Nanobody substitutions against a bacterial gamma-glutamylcyclotransferase

The target, gamma-glutamylcyclotransferase, has this sequence: MAMALVFQYGSNCLESQINSKDRLCGDAKFIEIAETVDDFVLAFDVWSTGRQCAASDILSSPGVKVWGVLYDVPDFLIERKTAAAQNRKSLDAIEGEGTNYKRETIDVRQHSGPIVKALTYRVRNPKPDLHTSLEYVGYIVDGLRERGVREDYIAQVKNLAATNNPAIATQVQEL

The starting binder is this nanobody, numbered sequentially rather than by an antibody scheme: EVQLVESGGGLVQAGGSLRLSCVASGIMKLKYVMAWYRQPPGNERDWVATILFDETYYADSVKGRFTVSRDNAKNTLYLQMNSLEPEDTATYYCWDVRYKIWGQGTLVTVSS

Computed backbone of the complex, before any changes:
Amino acid sequence: MAMALVFQYGSNCLESQINSKDRLCGDAKFIEIAETVDDFVLAFDVWSTGRQCAASDILSSPGVKVWGVLYDVPDFLIERKTAAAQNRKSLDAIEGEGTNYKRETIDVRQHSGPIVKALTYRVRNPKPDLHTSLEYVGYIVDGLRERGVREDYIAQVKNLAATNNPAIATQVQEL
Amino acid sequence: EVQLVESGGGLVQAGGSLRLSCVASGIMKLKYVMAWYRQPPGNERDWVATILFDETYYADSVKGRFTVSRDNAKNTLYLQMNSLEPEDTATYYCWDVRYKIWGQGTLVTVSS
């Protein structure tokens, strides 16, 4: 079975999110934590109607790196047509490719050292004045923590969320 | 409606110091990730420094000589430039990562 590498930096860092029954149903296989080779910063800049909050993105930002989770995903589950041929929901559909997000290829450095090319999803039209939610950020924090991402990066995620939405700033620091 | 305005540039002798400022207007707040770039005459823009909360990052060519900081109350980003060299001659720009906007630039000329 042909496989694709996928880098996740948002709620799908949490395995129970990406592998839920209405998503990839256990078919996303964890490989390793990784960081972006190119410079990005985590942002919350697209409205998710399903989440009722601003969802995550990565924006070009010199000097800064994003950590996330690298998954191996069956190739047929990436695009809508090939997934539908197997009566499955595609990752493109889950991520809103074609509307909110665009599938792109980026280089990531695995924690073990090697650089690989991975698919990821970036926001097409970022909006700077949207607010994320405590619940959504919790999925990111839980996903990163379950995989052992350093606490100083997790603290940065919390600080970015607190800056994005002052209404949750105290609570987000307690995650 | 959002604008970035750089100031503080000028002519300075080698070894001297300058402090650049970047002020945001409108609803824009300089709390997120901000960066300084510079464009030497006849060259491309080069990254200088980035500030992310209390974390700062610098290009190797300026490390130890330049300091980026911000005053949230004044909605102002600063670049303190010490031990200036003729190679630091450039137009300096601030950049906001979320709004993806540049200021107009402020010219720094370092004479030998």

All structures and binding effects described here are computed predictions, not measurements.

What happens when the binder's CDR2 takes T50L and L52Y? The mutant comes out far behind its parent, the starting design, with no reliable predicted pose. In the parent, Thr50 hydrogen-bonds to the backbone of target Pro62, and Leu52 rests against target Val64 and Gln156. Leucine has no hydroxyl to offer and tyrosine needs more room, so either could be responsible.

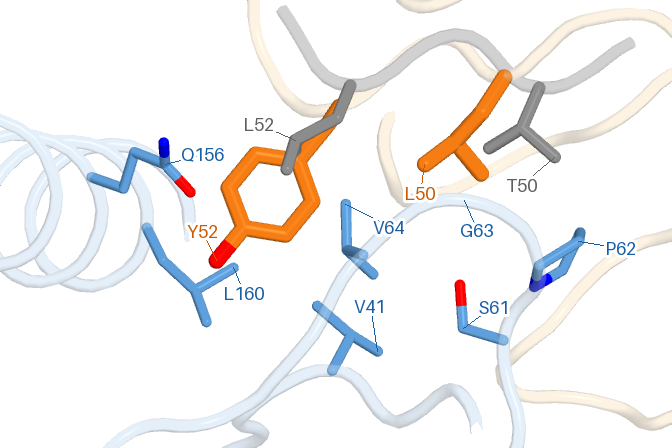
T50L and L52Y near target Pro62, Val64 and Gln156, with old side chains gray, new ones orange and target residues blue. Dashes in these pictures mark polar contacts in a single prediction; the discussion ignores those that don't recur across predictions.

How do F53W in CDR2 and Y99I in CDR3 fare together? The prediction puts them far behind. Phe53 lies against Asn159, Leu160 and Thr163 on a target helix, whereas the larger tryptophan only grazes Thr163. Ile99 loses both the tyrosine's packing on target Pro128 and its hydrogen bond to Asp129. With both sites altered, the blame cannot be divided.

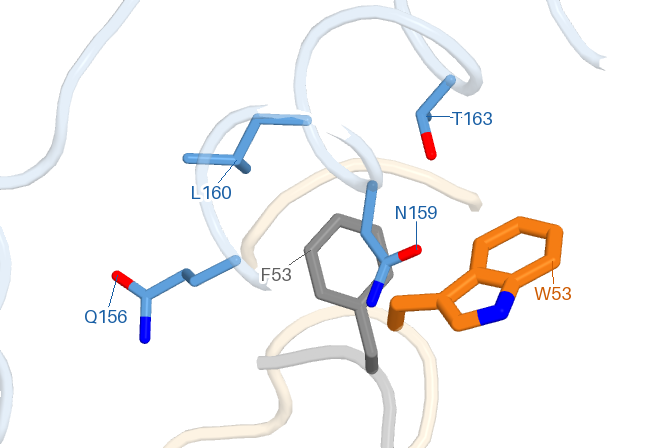
F53W beside target Asn159, Leu160 and Thr163.

Does a change as modest as L52I matter? It comes out behind in the prediction. Ile52 keeps target Val64 but trades Gln156 for Leu160, while its neighbor Phe53 loses target Leu160 and Thr163. Isoleucine branches closer to the backbone than leucine, and that shape may disturb how CDR2 sits against the helix.

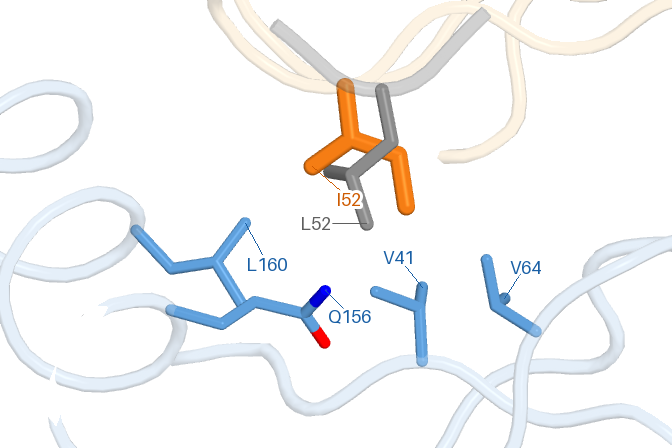
L52I among target Val41, Val64, Gln156 and Leu160.

What about I27Y and Y32K in CDR1, combined with Y99L? This mutant lands far behind, and its modelled placement is uncertain. The parent's Ile27 only brushes target Asp129, but Tyr32 packs against target Val41 and Leu160 and hydrogen-bonds to the Leu42 backbone. A charged lysine plausibly suits that nonpolar patch poorly, though Tyr99's bond to target Asp129 is also given up.

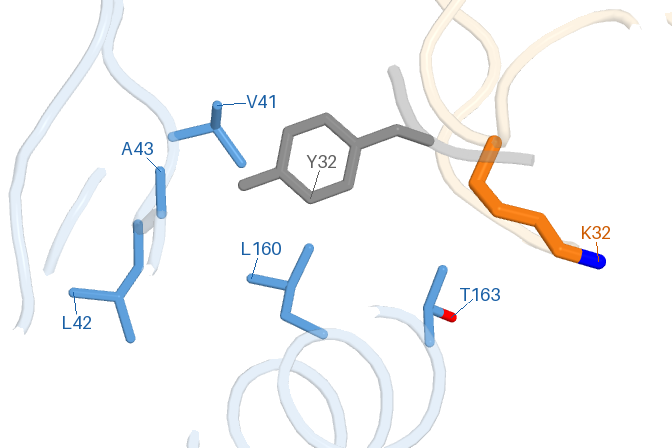
Y32K beside target Val41, Leu42 and Leu160.

Where do V33N, F53S and R98Y leave the binder? They leave it far behind in the prediction, without a dependable pose. Val33 covers target Val41, Phe53 meets the helix, and Arg98 both touches target Pro128 and bonds to its backbone. Making two hydrophobic residues polar may be costly, but no substitution is isolated here.

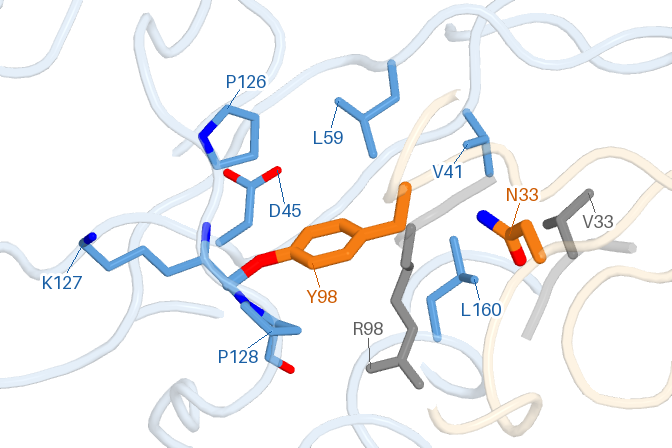
R98Y and V33N near target Pro128 and Val41.

And if those positions take V33T, F53T and R98W? The predicted result is far behind the parent. Thr33 hardly reaches target Val41, and Thr53 keeps Leu160 and Thr163 but not Asn159. Trp98 spreads over target Asp45, Leu59, Lys127 and Pro128, without arginine's hydrogen bond. Meanwhile, binder Tyr32 loses its hold on target Leu42 and Leu160, so the new packing may not repay what is displaced.

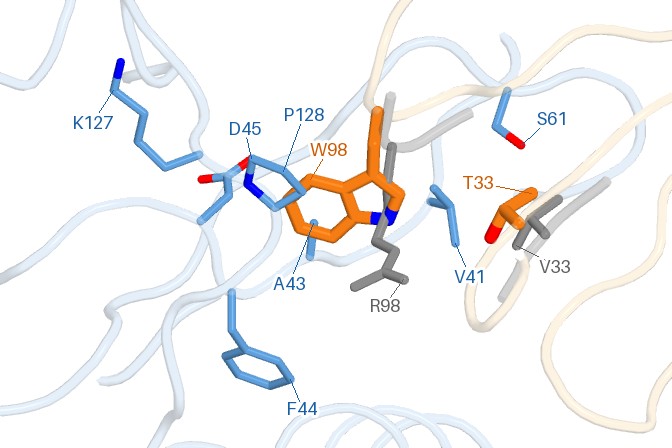
R98W and V33T with target Val41, Asp45, Lys127 and Pro128.

What does Y99M do alone? It comes out about level in the prediction, and the parent is retained. Methionine makes no lasting target contact, giving up Pro128 and Asp129. Binder Tyr32 gains target Thr163 but loses its bond to Leu42, among other rearrangements. The contacts do not explain why these losses cost so little.

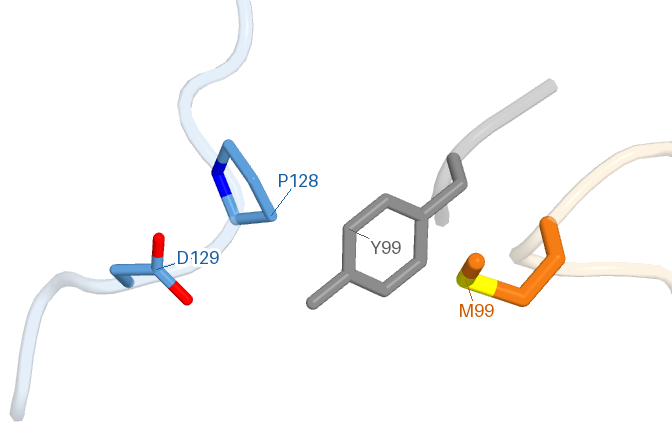
Y99M near target Pro128 and Asp129.

How does the binder respond to V33D with L52F? It falls far behind, and the prediction settles on no trustworthy pose. Aspartate puts a charge where Val33 meets the target's nonpolar Val41, and phenylalanine adds a rigid ring where Leu52 meets target Val64 and Gln156. Either mismatch could account for the result.

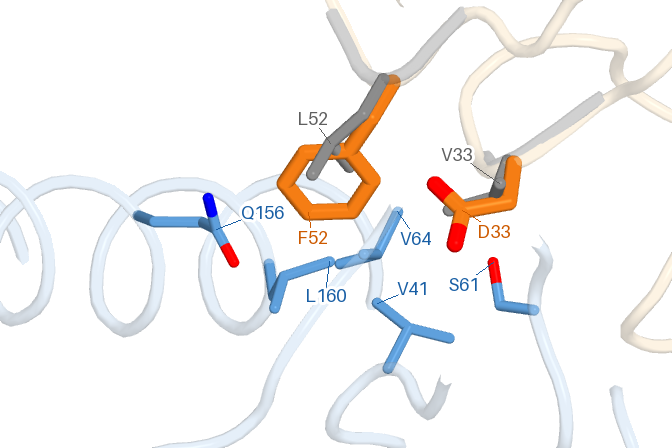
L52F and V33D laid onto the parent's pose, near target Val41, Val64 and Gln156.

What follows from K31N in CDR1 plus F53Y? The pair comes out behind in the prediction, and the pose shifts. Lys31 brushes target Thr163, while Asn31 brushes Pro128 instead. Tyr53 leaves target Asn159 and Leu160, packs on Thr163 and Asn164, and hydrogen-bonds to the Phe44 backbone. That bond may come at the expense of the original fit, since binder Tyr32 and Val33 both lose contacts.

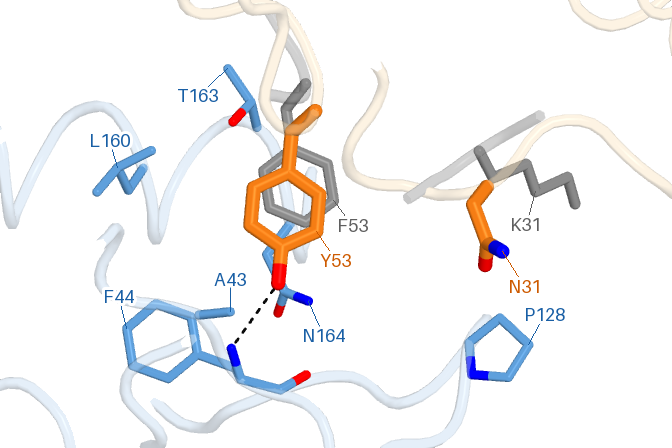
F53Y and K31N near target Phe44, Pro128, Thr163 and Asn164, with the parent laid onto the mutant's pose.

What is the effect of Y57R in CDR2? This mutant comes out ahead in the prediction and becomes the parent. Tyr57 lies against target Gly63 and Val64, whereas Arg57 stays on Gly63 and hydrogen-bonds to its backbone. Glycine leaves its backbone accessible, which probably suits a long, flexible hydrogen-bond donor. Binder Ala35 also gains target Pro62, and target Thr163 passes from Phe53 to Tyr32.

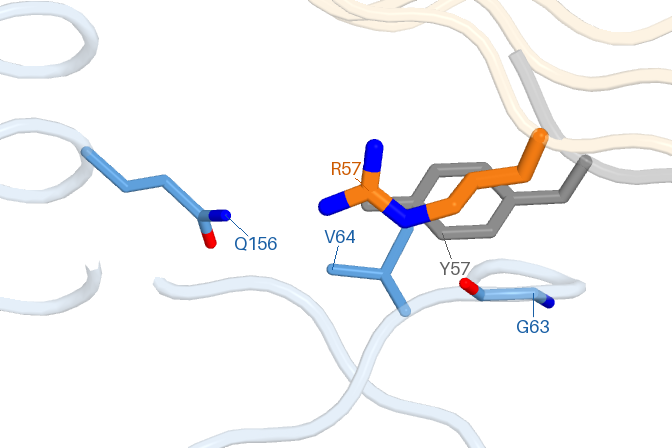
Y57R beside target Gly63 and Val64.

With Arg57 in place, what does Y32V do? The prediction places it far behind. Tyr32 bonds to the backbone of target Leu42 and packs against Ala43, Leu160 and Thr163, but valine reaches only Thr163. Binder Arg98 also loses its bond to target Pro128. A short side chain apparently cannot bridge the target's strand and helix as tyrosine does.

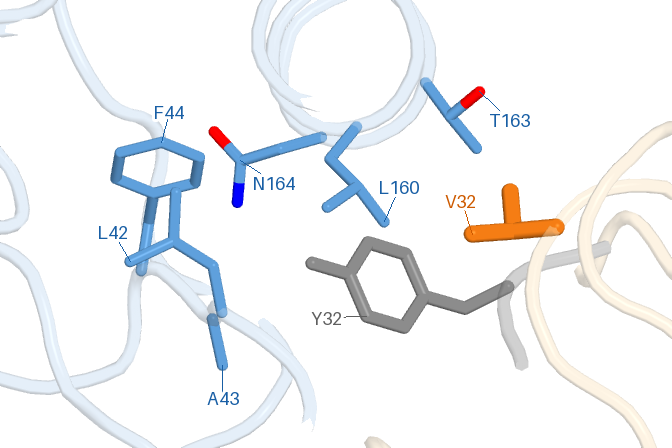
Y32V among target Leu42, Ala43, Leu160 and Thr163.

How does Y99L fare by itself? It comes out far behind in the prediction. Leucine still touches target Pro128 but lacks the bond to Asp129, while binder Ala35 and Val97 lose target Pro62 and Leu59, respectively. Methionine lacked that bond too and stayed level with the earlier parent, so the missing bond is not a sufficient explanation.

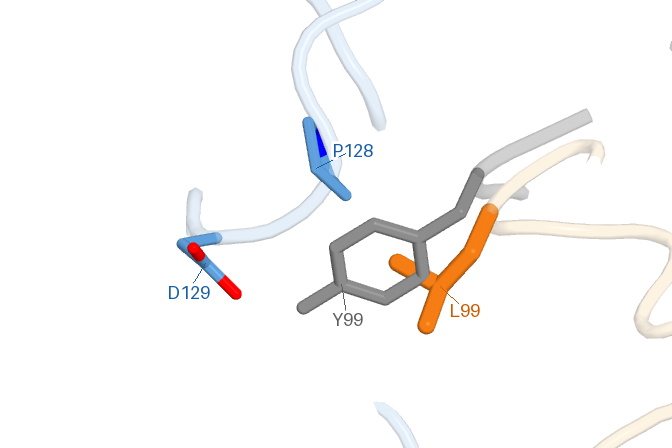
Y99L beside target Pro128 and Asp129.

What comes of T50Q together with V97F and K100W in CDR3? The mutant trails far behind, with no convincing predicted pose. In the parent, Thr50 bonds to target Pro62, Val97 sits against target Leu59 and Ser61, and Lys100 skims target Leu59 and Pro126. All three replacements are larger, so crowding is one possible cause.

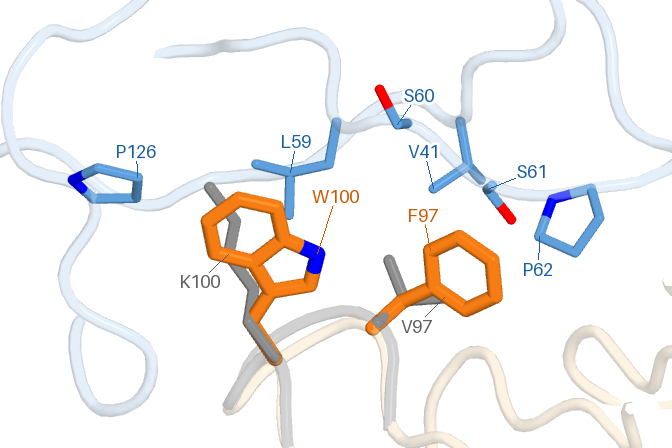
V97F and K100W laid onto the parent's pose, near target Leu59, Ser61 and Pro126.

Does L52I behave differently when paired with R98V? The combination comes out far behind, and its pose cannot be predicted reliably. Isoleucine, already unfavorable alone, replaces the leucine against target Val64 and Gln156. Valine cannot supply the arginine side chain's reach or hydrogen bonding near target Pro128, which may add to the cost.

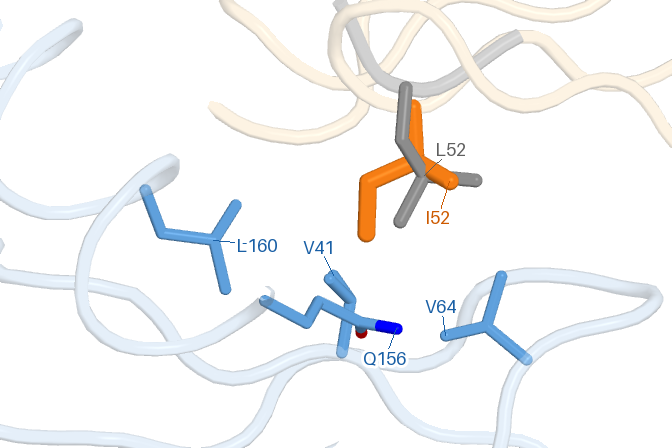
L52I near target Val64, Gln156 and Leu160.

What if CDR2 takes T50F, F53R and R57S at once? Far behind is where the prediction puts it, with its placement unresolved. The side chains bonding to the backbones of target Pro62 and Gly63 are both replaced, and a charge arrives where Phe53 meets target Gln156, Asn159 and Leu160. Any of these could be harmful.

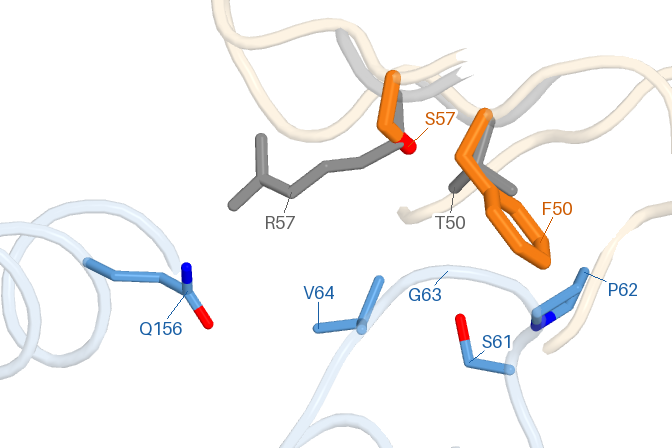
T50F and R57S laid onto the parent's pose, beside target Pro62 and Gly63.

How do K31G and F53V compare with the parent? They come out ahead in the prediction, and both are carried forward. Lys31 only grazes target Thr163 and Pro166, so glycine sacrifices little contact. Val53 gives up target Gln156 but keeps Asn159 and Leu160, and binder Leu52 now reaches Leu160 too. A compact hydrophobic residue may let CDR2 settle against the helix, although the glycine could equally contribute.

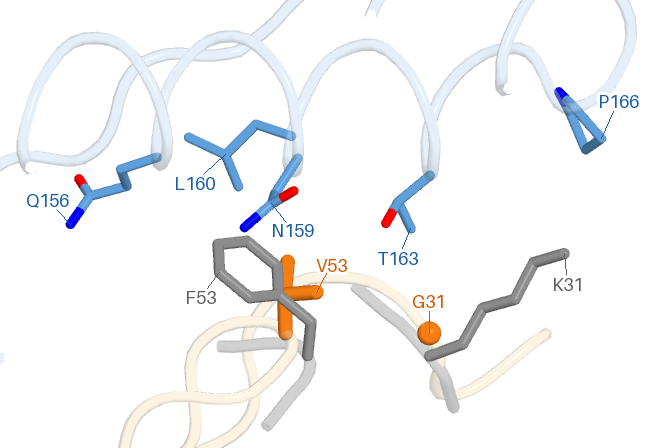
F53V and K31G near target Asn159, Leu160, Thr163 and Pro166.

What do T50I and L52R do to this parent? They drop it far behind, leaving no credible predicted pose. Isoleucine removes the hydroxyl available to the backbone of target Pro62. Arginine brings charge and length where Leu52 nestles against target Val64, Gln156 and Leu160. Both changes seem ill suited, but their effects cannot be separated.

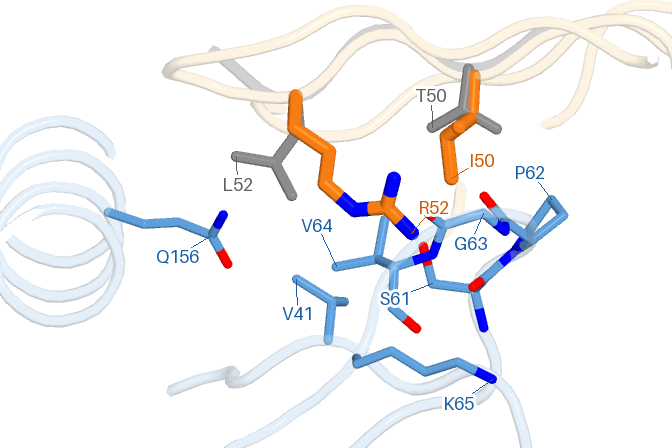
L52R and T50I laid onto the parent's pose, near target Pro62, Val64 and Gln156.

And what of M34N in CDR1, with V53L and K100D? The mutant comes out ahead in the prediction and replaces the parent. Leu53 keeps valine's contacts with target Asn159 and Leu160. Neither Met34 nor Asn34 steadily touches the target, and Asp100 drops lysine's faint contacts. Binder Tyr32 gains target Val41 and Leu42, and Trp95 gains target Pro62, while Leu52 loses Gln156 and Leu160 and Glu55 loses its bond to Gln156. The contacts single out no substitution as the cause.

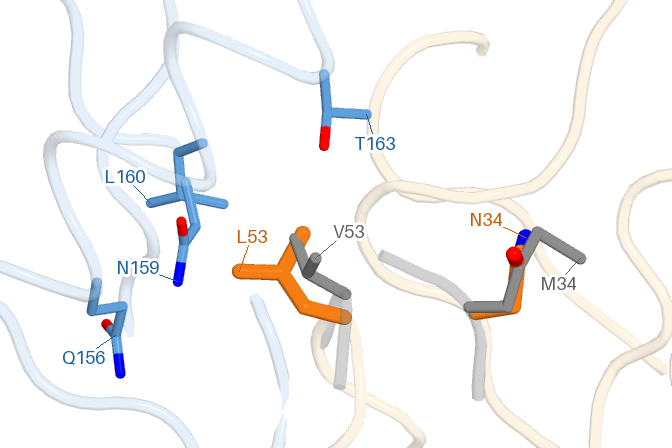
V53L and M34N, with target Gln156, Asn159, Leu160 and Thr163.

The best design overall carries K31G, M34N, F53L, Y57R and K100D. It comes out far ahead of the start in the prediction, with a confidently modelled interface.

Its sequence is: EVQLVESGGGLVQAGGSLRLSCVASGIMKLGYVNAWYRQPPGNERDWVATILLDETRYADSVKGRFTVSRDNAKNTLYLQMNSLEPEDTATYYCWDVRYDIWGQGTLVTVSS

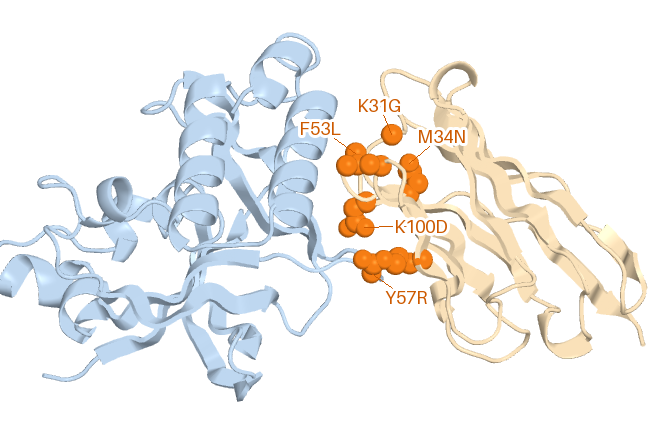
The whole final complex, with the target pale blue, the binder pale orange and side chains that differ from the start as orange spheres.

What, then, does this target want? The predictions favor tyrosine at binder position 32, spanning target Val41, Leu42, Leu160 and Thr163 and bonding to the Leu42 backbone, with a small hydrophobic Val33 beside it. They favor leucine at 52 against target Val64, where even isoleucine falls behind. At 53, the leading designs place an aliphatic side chain against target Asn159 and Leu160, though it was never tested alone.

Along the target's Pro62 and Gly63 loop, the predictions favor backbone hydrogen bonds from binder Thr50 and Arg57, with Tyr37, Trp47 and Trp95 surrounding the proline. Binder Val97 covers target Leu59, and Tyr99 meets Pro128 and Asp129, although methionine was tolerated there on the starting design.

The clearest things to avoid are valine at binder position 32, isoleucine at 52 and leucine at 99. More tentatively, because these changes came in groups, the predictions disfavor polar residues at 33, bulk or charge at 52, and replacing Thr50 or Arg98.